# Designing a minibinder for an S41 family peptidase

The target is an S41 family peptidase from Bacillales.

Target sequence: MELKEKHERLLDENHAERENWTQILALYEYGETDDGQEVRFRFYQKVDYQPVYSVRKLNEETLLMTMTDFADSDSIIRMMDEHKDLLESMENWIIDVRVNYGGGDASYFNLLPYLMPEEGAELADPDEKMLFNCTEANSRRQLESVKEQIKGVKDEQTLVFLSVWQREWERNRGKGFVEFDFSEFFPDTFVKGKSEPKSIIVMTDVFCGSAGDSFVEACKKSSKITVMGRPTAGLNDYANLAIQRWDEGYELWYPTSRLSRIDHGRGMTGVGIEPHIYIPWTPLHLEEDVDLAAALKLVDSNLPTY

Starting binder: FFYYFVYLKRRGDDDDTVMLQLEGEHDDDRVIRIKDSLGHEIIIIQDDDDDFELIILYDDDDRRRR

The predicted pose of the binder on its target:
Amino acid sequence: MELKEKHERLLDENHAERENWTQILALYEYGETDDGQEVRFRFYQKVDYQPVYSVRKLNEETLLMTMTDFADSDSIIRMMDEHKDLLESMENWIIDVRVNYGGGDASYFNLLPYLMPEEGAELADPDEKMLFNCTEANSRRQLESVKEQIKGVKDEQTLVFLSVWQREWERNRGKGFVEFDFSEFFPDTFVKGKSEPKSIIVMTDVFCGSAGDSFVEACKKSSKITVMGRPTAGLNDYANLAIQRWDEGYELWYPTSRLSRIDHGRGMTGVGIEPHIYIPWTPLHLEEDVDLAAALKLVDSNLPTY
Amino acid sequence: FFYYFVYLKRRGDDDDTVMLQLEGEHDDDRVIRIKDSLGHEIIIIQDDDDDFELIILYDDDDRRRR
Repeated sequence: MELKEKHERLLDENHAERENWTQILALYEYGETDDGQEVRFRFYQKVDYQPVYSVRKLNEETLLMTMTDFADSDSIIRMMDEHKDLLESMENWIIDVRVNYGGGDASYFNLLPYLMPEEGAELADPDEKMLFNCTEANSRRQLESVKEQIKGVKDEQTLVFLSVWQREWERNRGKGFVEFDFSEFFPDTFVKGKSEPKSIIVMTDVFCGSAGDSFVEACKKSSKITVMGRPTAGLNDYANLAIQRWDEGYELWYPTSRLSRIDHGRGMTGVGIEPHIYIPWTPLHLEEDVDLAAALKLVDSNLPTY
Repeated sequence: FFYYFVYLKRRGDDDDTVMLQLEGEHDDDRVIRIKDSLGHEIIIIQDDDDDFELIILYDDDDRRRR
């Protein structure tokens, strides 16, 4: 009743409010997808989208970090360098990835020492494989893409990843589905962390996908981290997008890898990465940041237990 | 073999980006059929080497000339 009444008011007010309702309607429909070939999600993307990589102090003990994609590792490193004193001193972090359009997993690797506990956590699943479809066309497109991605990148971990990427696509060209050897990029998947921060809340929503899904999965392996909000998009079963272009001006962006878990019925497509603490979305989210308020309450209750 | 999700985008029109969940695994279909916001029927055909072909069919009766 209340939800429907508020919904109708938002539809009637102005263009910006109708755009907000488009996002609400997409949220309502994420759990009830059509089985056909129709759109499951509708991304609203403004022409002037600018990524956000920010850190700000919320109080004497807690910072808020926001990352709206993982497409620019150099900017994330710069954010970390600019706020190093806060990162090293705040007992609690709240990380907002409720909107995160993904990108490259290397973009968050410099965060891992803060995210993992001092005793460490294993980030690899030994039973899981990523299988790359190395057709001639996919290899060509991925090799073209890596040449563009290298331009201007300064982050050493990202450069190692791109070097491995280029080698593996080239040497496996035409072989169909294969595993890549990422050991040069990620030689030790057991990651030890710092004592600080002591507690981390990661806020999630359906607009967190691709590398955002992978980030949240990695976060869930850390004893320091509680994930809260709604499930992520569940877009990392199929990953590593290539682009087919046509002279008519259309582009098709499609995945070139799959995780072996889907072969065994354990895929996340249609599911998403589930939070530890589910917060249902309601129209109240349009008026207040319900998730952030819950996260702040949790870090207050998680301060030294007895 | 079809992918579960693809993004179809028109260059110079970022407002019409569509993410599709595809079910090609089940049916061995290599044909994806989409109707864009302008009423064009867009057919994407995947070959064995993952080269995609694009076919655009105009709506019967609108600003799309026949």

All structures and binding outcomes here are computed, not measured.

## Design 1

Problem: What follows from changing the binder's F to Y at position 5 and V to L at 18?

Solution: Predicted affinity rises, making this the reference on which the next design builds. Binder Y5 keeps target L235 and adds Y238 and T269, while the longer L18 reaches target F41 and F43. Either gain in packing could be responsible.

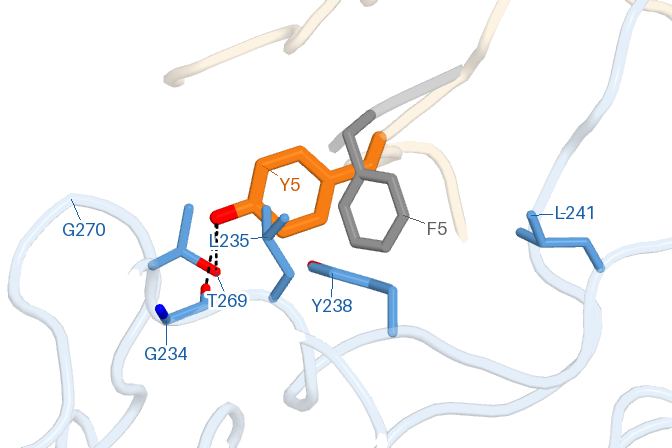
F to Y at 5 near target L235, Y238 and T269, with the old side chain gray, the new orange and target residues blue. In every panel, a dashed line is a polar contact in that particular model; a bond that most other predictions lack is treated as absent in the text.

## Design 2

Problem: What about Y to F at position 3, L to Q at 20 and E to A at 53?

Solution: This is a poorer predicted binder, with no reliable placement. Binder Y3 lay against target Y238 and T269, and L20 against target V39. Losing a hydroxyl or making a hydrophobic contact polar may hurt.

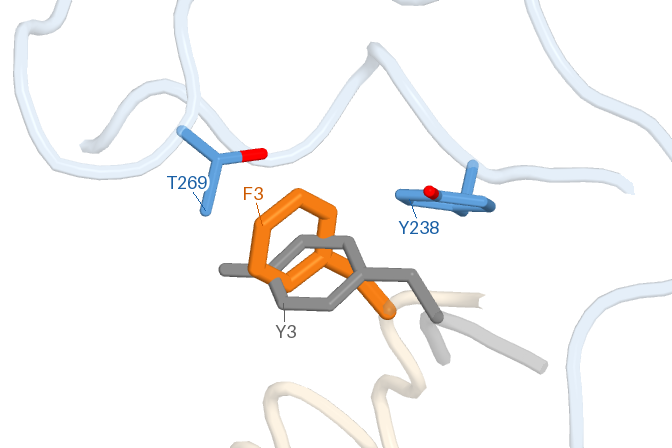
Y to F at 3, with target Y238 and T269.

## Design 3

Problem: How do L to T at position 8 and S to K at 37 fare?

Solution: Predicted affinity falls, and the pose is uncertain. Binder S37 had no stable partner, but L8 rested on target Y250, which the smaller, polar threonine probably covers less well.

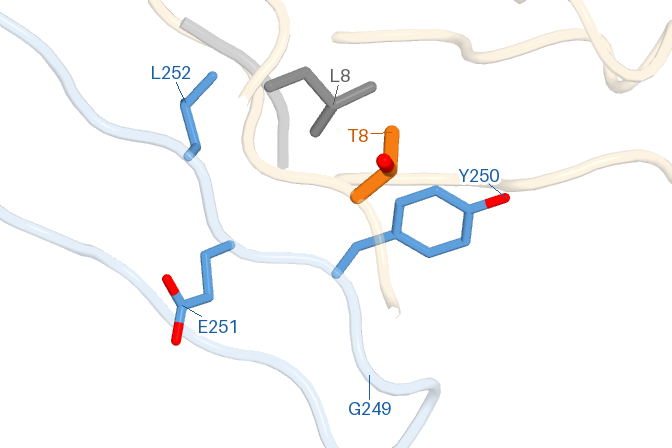
L to T at 8, overlaid on the earlier pose, near target Y250 and L252.

## Design 4

Problem: What comes of E to K at position 23 and L to V at 54?

Solution: Predicted affinity falls sharply, leaving no dependable pose. Lysine should relieve repulsion from target E38, but valine may shorten the binder's reach toward target W246, E248 and Y250. Neither effect is isolated.

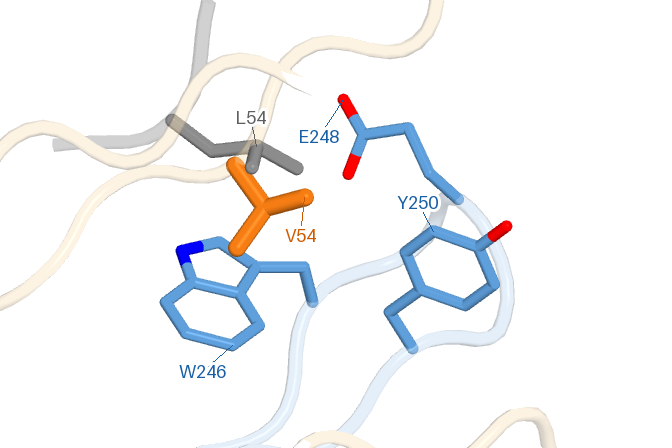
L to V at 54, with target W246, E248 and Y250.

## Design 5

Problem: What happens with F to Q at position 1, F to W at 52 and E to T at 53?

Solution: The substitutions are predicted to be beneficial and are kept. Binder W52 meets the same target residues as before: Q244, W246, L252 and Y254. Binder Q1 and T53 contribute little contact, so the gain has no clear explanation.

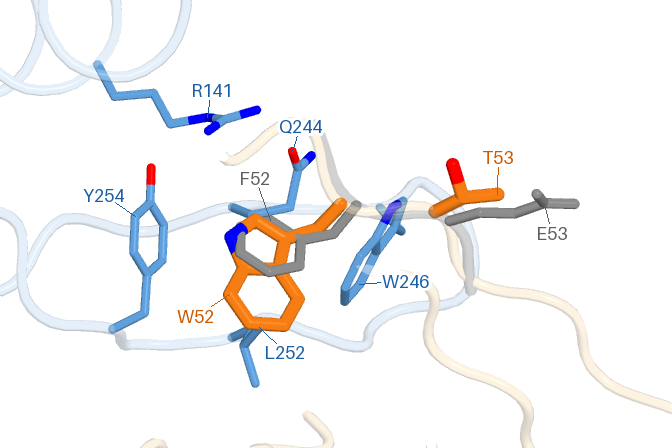
F to W at 52 and E to T at 53, near target W246, L252 and Y254.

## Design 6

Problem: What do Y to N at position 4 and V to D at 31 do?

Solution: They are predicted to destabilize the complex. Binder N4 gains a hydrogen bond to target T269 but loses the ring's packing on P255. Binder D31 has no regular partner, though aspartate may weaken its strand.

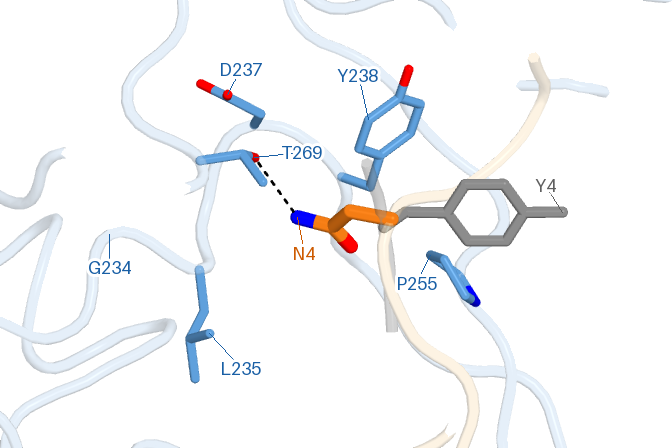
Y to N at 4, with target Y238, P255 and T269.

## Design 7

Problem: How about Y to F at position 4 and V to M at 6?

Solution: Predicted affinity falls. Binder F4 keeps target Y238 but loses P255. Binder M6 still meets target L252 and Y254, although flexible methionine may suit the strand less than branched valine.

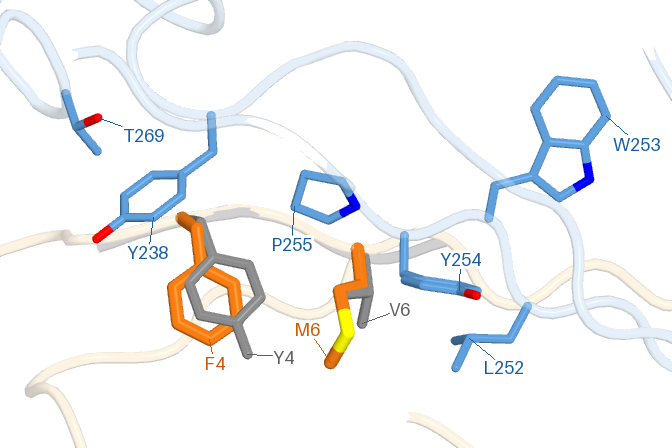
Y to F at 4 and V to M at 6, near target Y238, L252 and Y254.

## Design 8

Problem: Do R to S at position 30 and E to D at 41 matter?

Solution: The pair is predicted to be deleterious. Neither position steadily touches the target before or after, so direct contacts do not explain this.

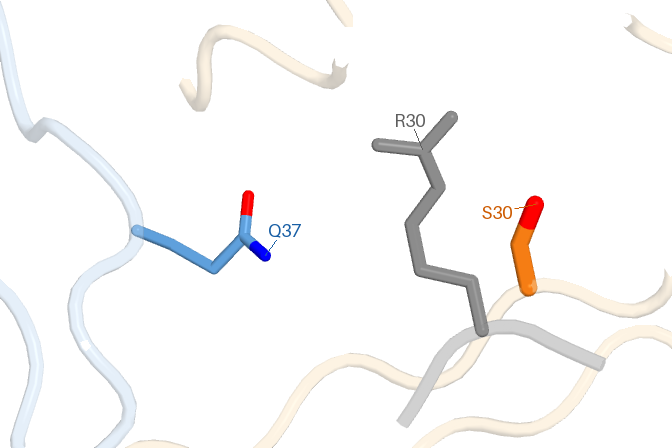
R to S at 30, with target Q37.

## Design 9

Problem: What if R to H at position 11 accompanies R to S at 30?

Solution: Predicted affinity falls. Binder H11 preserves the backbone hydrogen bond to target G249 but loses arginine's salt bridge to E251. That may matter, though serine at 30 could also contribute.

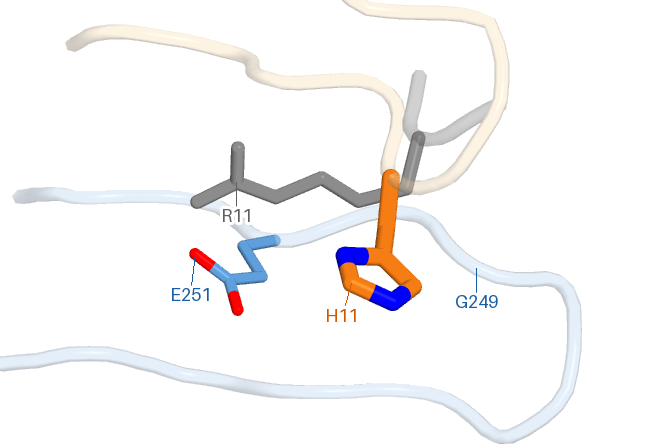
R to H at 11, with target G249 and E251.

## Design 10

Problem: What results from R to I at position 11 and W to F at 52?

Solution: The result is a poorer predicted binder. Binder F52 retains tryptophan's partners, while I11 touches target E251 without pairing with its charge. The missing salt bridge is again a plausible cause.

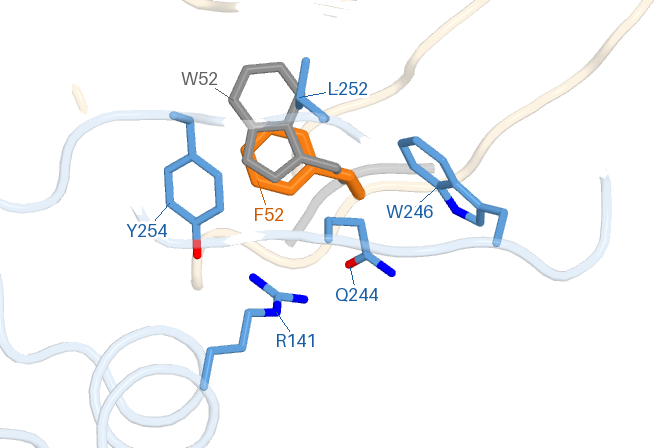
W to F at 52, with target Q244, W246, L252 and Y254.

## Design 11

Problem: How do D to N at position 49 and L to H at 54 compare with the reference?

Solution: They are predicted to stabilize the complex and carry forward. Binder N49 only grazes target T135, and H54 only grazes target W246. The benefit may lie elsewhere: binder I55 now packs against target W246, and binder Q21 pairs its backbone with target R40.

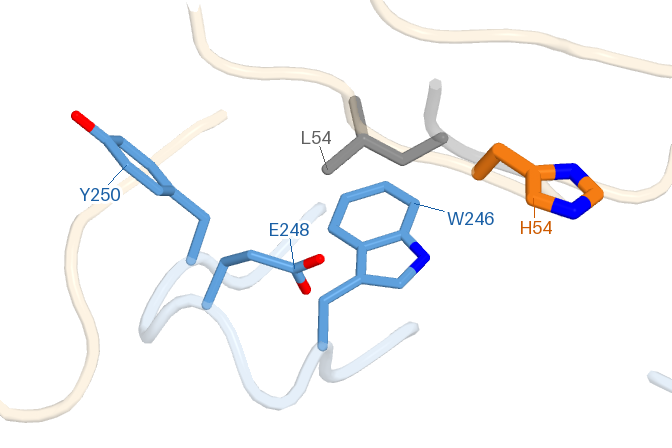
L to H at 54, with target W246, E248 and Y250.

## Design 12

Problem: What if D to N at position 36 accompanies W to F at 52?

Solution: Predicted affinity rises, giving a new reference. The binder's neutral N36 settles against target L27 and Y28, and neighbouring K35 pairs its backbone with target E29. Binder F52 packs against target W246, L252 and Y254. Since F52 also appeared in design 10, its effect remains unresolved.

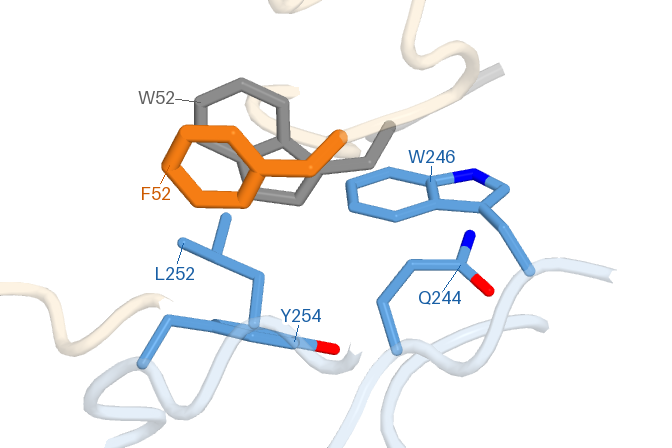
W to F at 52, beside target W246, L252 and Y254.

## Design 13

Problem: What about Y to F at position 4, M to R at 19 and I to F at 42?

Solution: They are predicted to be strongly deleterious, and no trustworthy pose emerges. All three sites touched the target: binder Y4 at Y238 and P255, M19 at the R42 backbone, and I42 at Y28. Added charge, added bulk or the lost hydroxyl could disturb that fit.

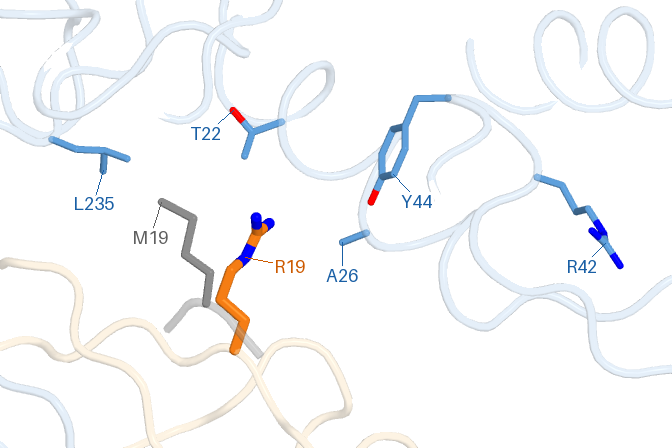
M to R at 19, with target R42 and Y44.

## Design 14

Problem: What follows from R to V at position 10 and L to Y at 18?

Solution: This is a far poorer predicted binder, with uncertain placement. Binder R10 lay against target Y250, and L18 against target F43. Valine may be too short for the first site, or tyrosine too large for the second.

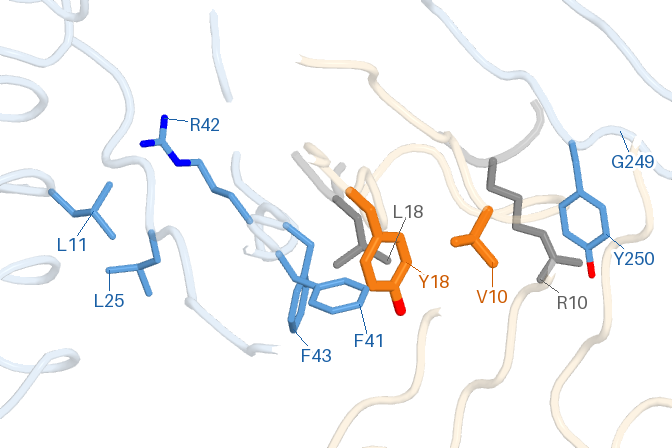
R to V at 10 and L to Y at 18, near target F41, F43 and Y250.

## Design 15

Problem: How do D to Y at position 14 and D to S at 51 fare?

Solution: Predicted affinity falls steeply. Binder S51 loses the salt bridge to target R141, while Y14 merely brushes target Y44, Q45 and V47, probably too little to compensate.

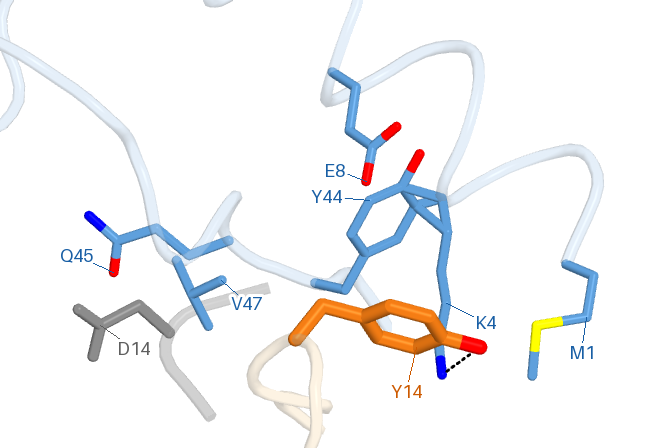
D to Y at 14, with the old binder overlaid on the new pose, near target Y44, Q45 and V47.

## Design 16

Problem: What do F to D at position 2 and D to N at 50 do?

Solution: They yield a better predicted binder, which becomes the reference. Binder D2 keeps target I262 and adds a hydrogen bond to Y238 and a salt bridge to R258. Binder N50 has no lasting contact, so those polar bonds are the likelier explanation.

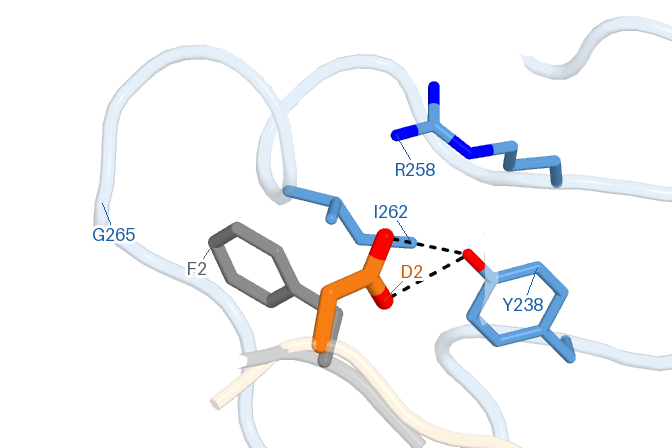
F to D at 2, with target Y238, R258 and I262.

## Design 17

Problem: What comes of Y to W at position 7 and H to I at 54?

Solution: They are predicted to destabilize the complex greatly. Binder W7 adds target Y44, and I54 packs against target W246, yet binder residues 35 to 37 lose contacts with target E29 and E32. Extra local packing may come at the expense of fit elsewhere.

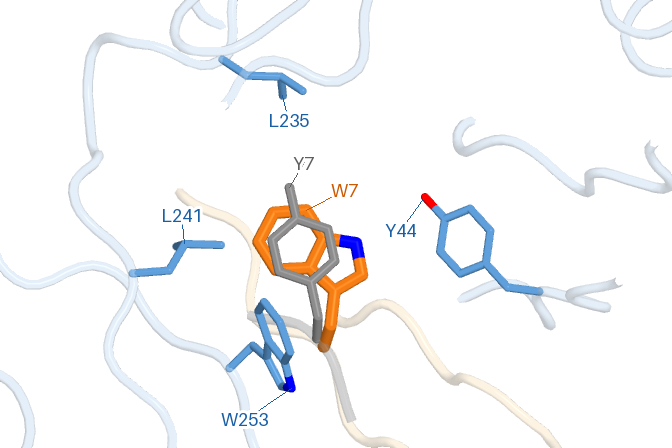
Y to W at 7, with target Y44, L241 and W253.

## What the target wants

Design 16 is the best overall, a far better predicted binder than the start.

Final binder: QDYYYVYLKRRGDDDDTLMLQLEGEHDDDRVIRIKNSLGHEIIIIQDDNNDFTHIILYDDDDRRRR

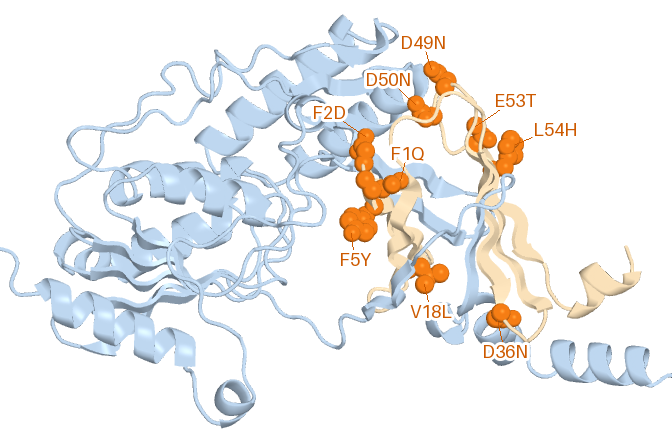
The final complex, with the target pale blue, the binder pale orange and side chains differing from the start as orange spheres.

The predictions favor binder strands that pair their backbones with the target: positions 7 to 11 with target G249 to W253, 17 to 21 with R40 to Y44, and 31 to 35 with E29 to D34.

For packing, they favor binder tyrosines at 4, 5 and 7 against target Y238, L235 and W253 respectively, and aliphatic side chains at 6 and 8 near target L252. Leucine at 18 suits target F41 and F43, a ring at 52 suits target L252 and Y254, and a neutral amide at 36 fits beside target E29. Favored charges are aspartates at 2 and 51, facing target R258 and R141, and arginine at 11 near target E251.

The predictions discourage removing those charges, making positions 8 or 20 polar, enlarging Y7 or L18, and assuming that position 54 needs more hydrophobic packing. Because substitutions came in groups, each single-position preference remains an inference.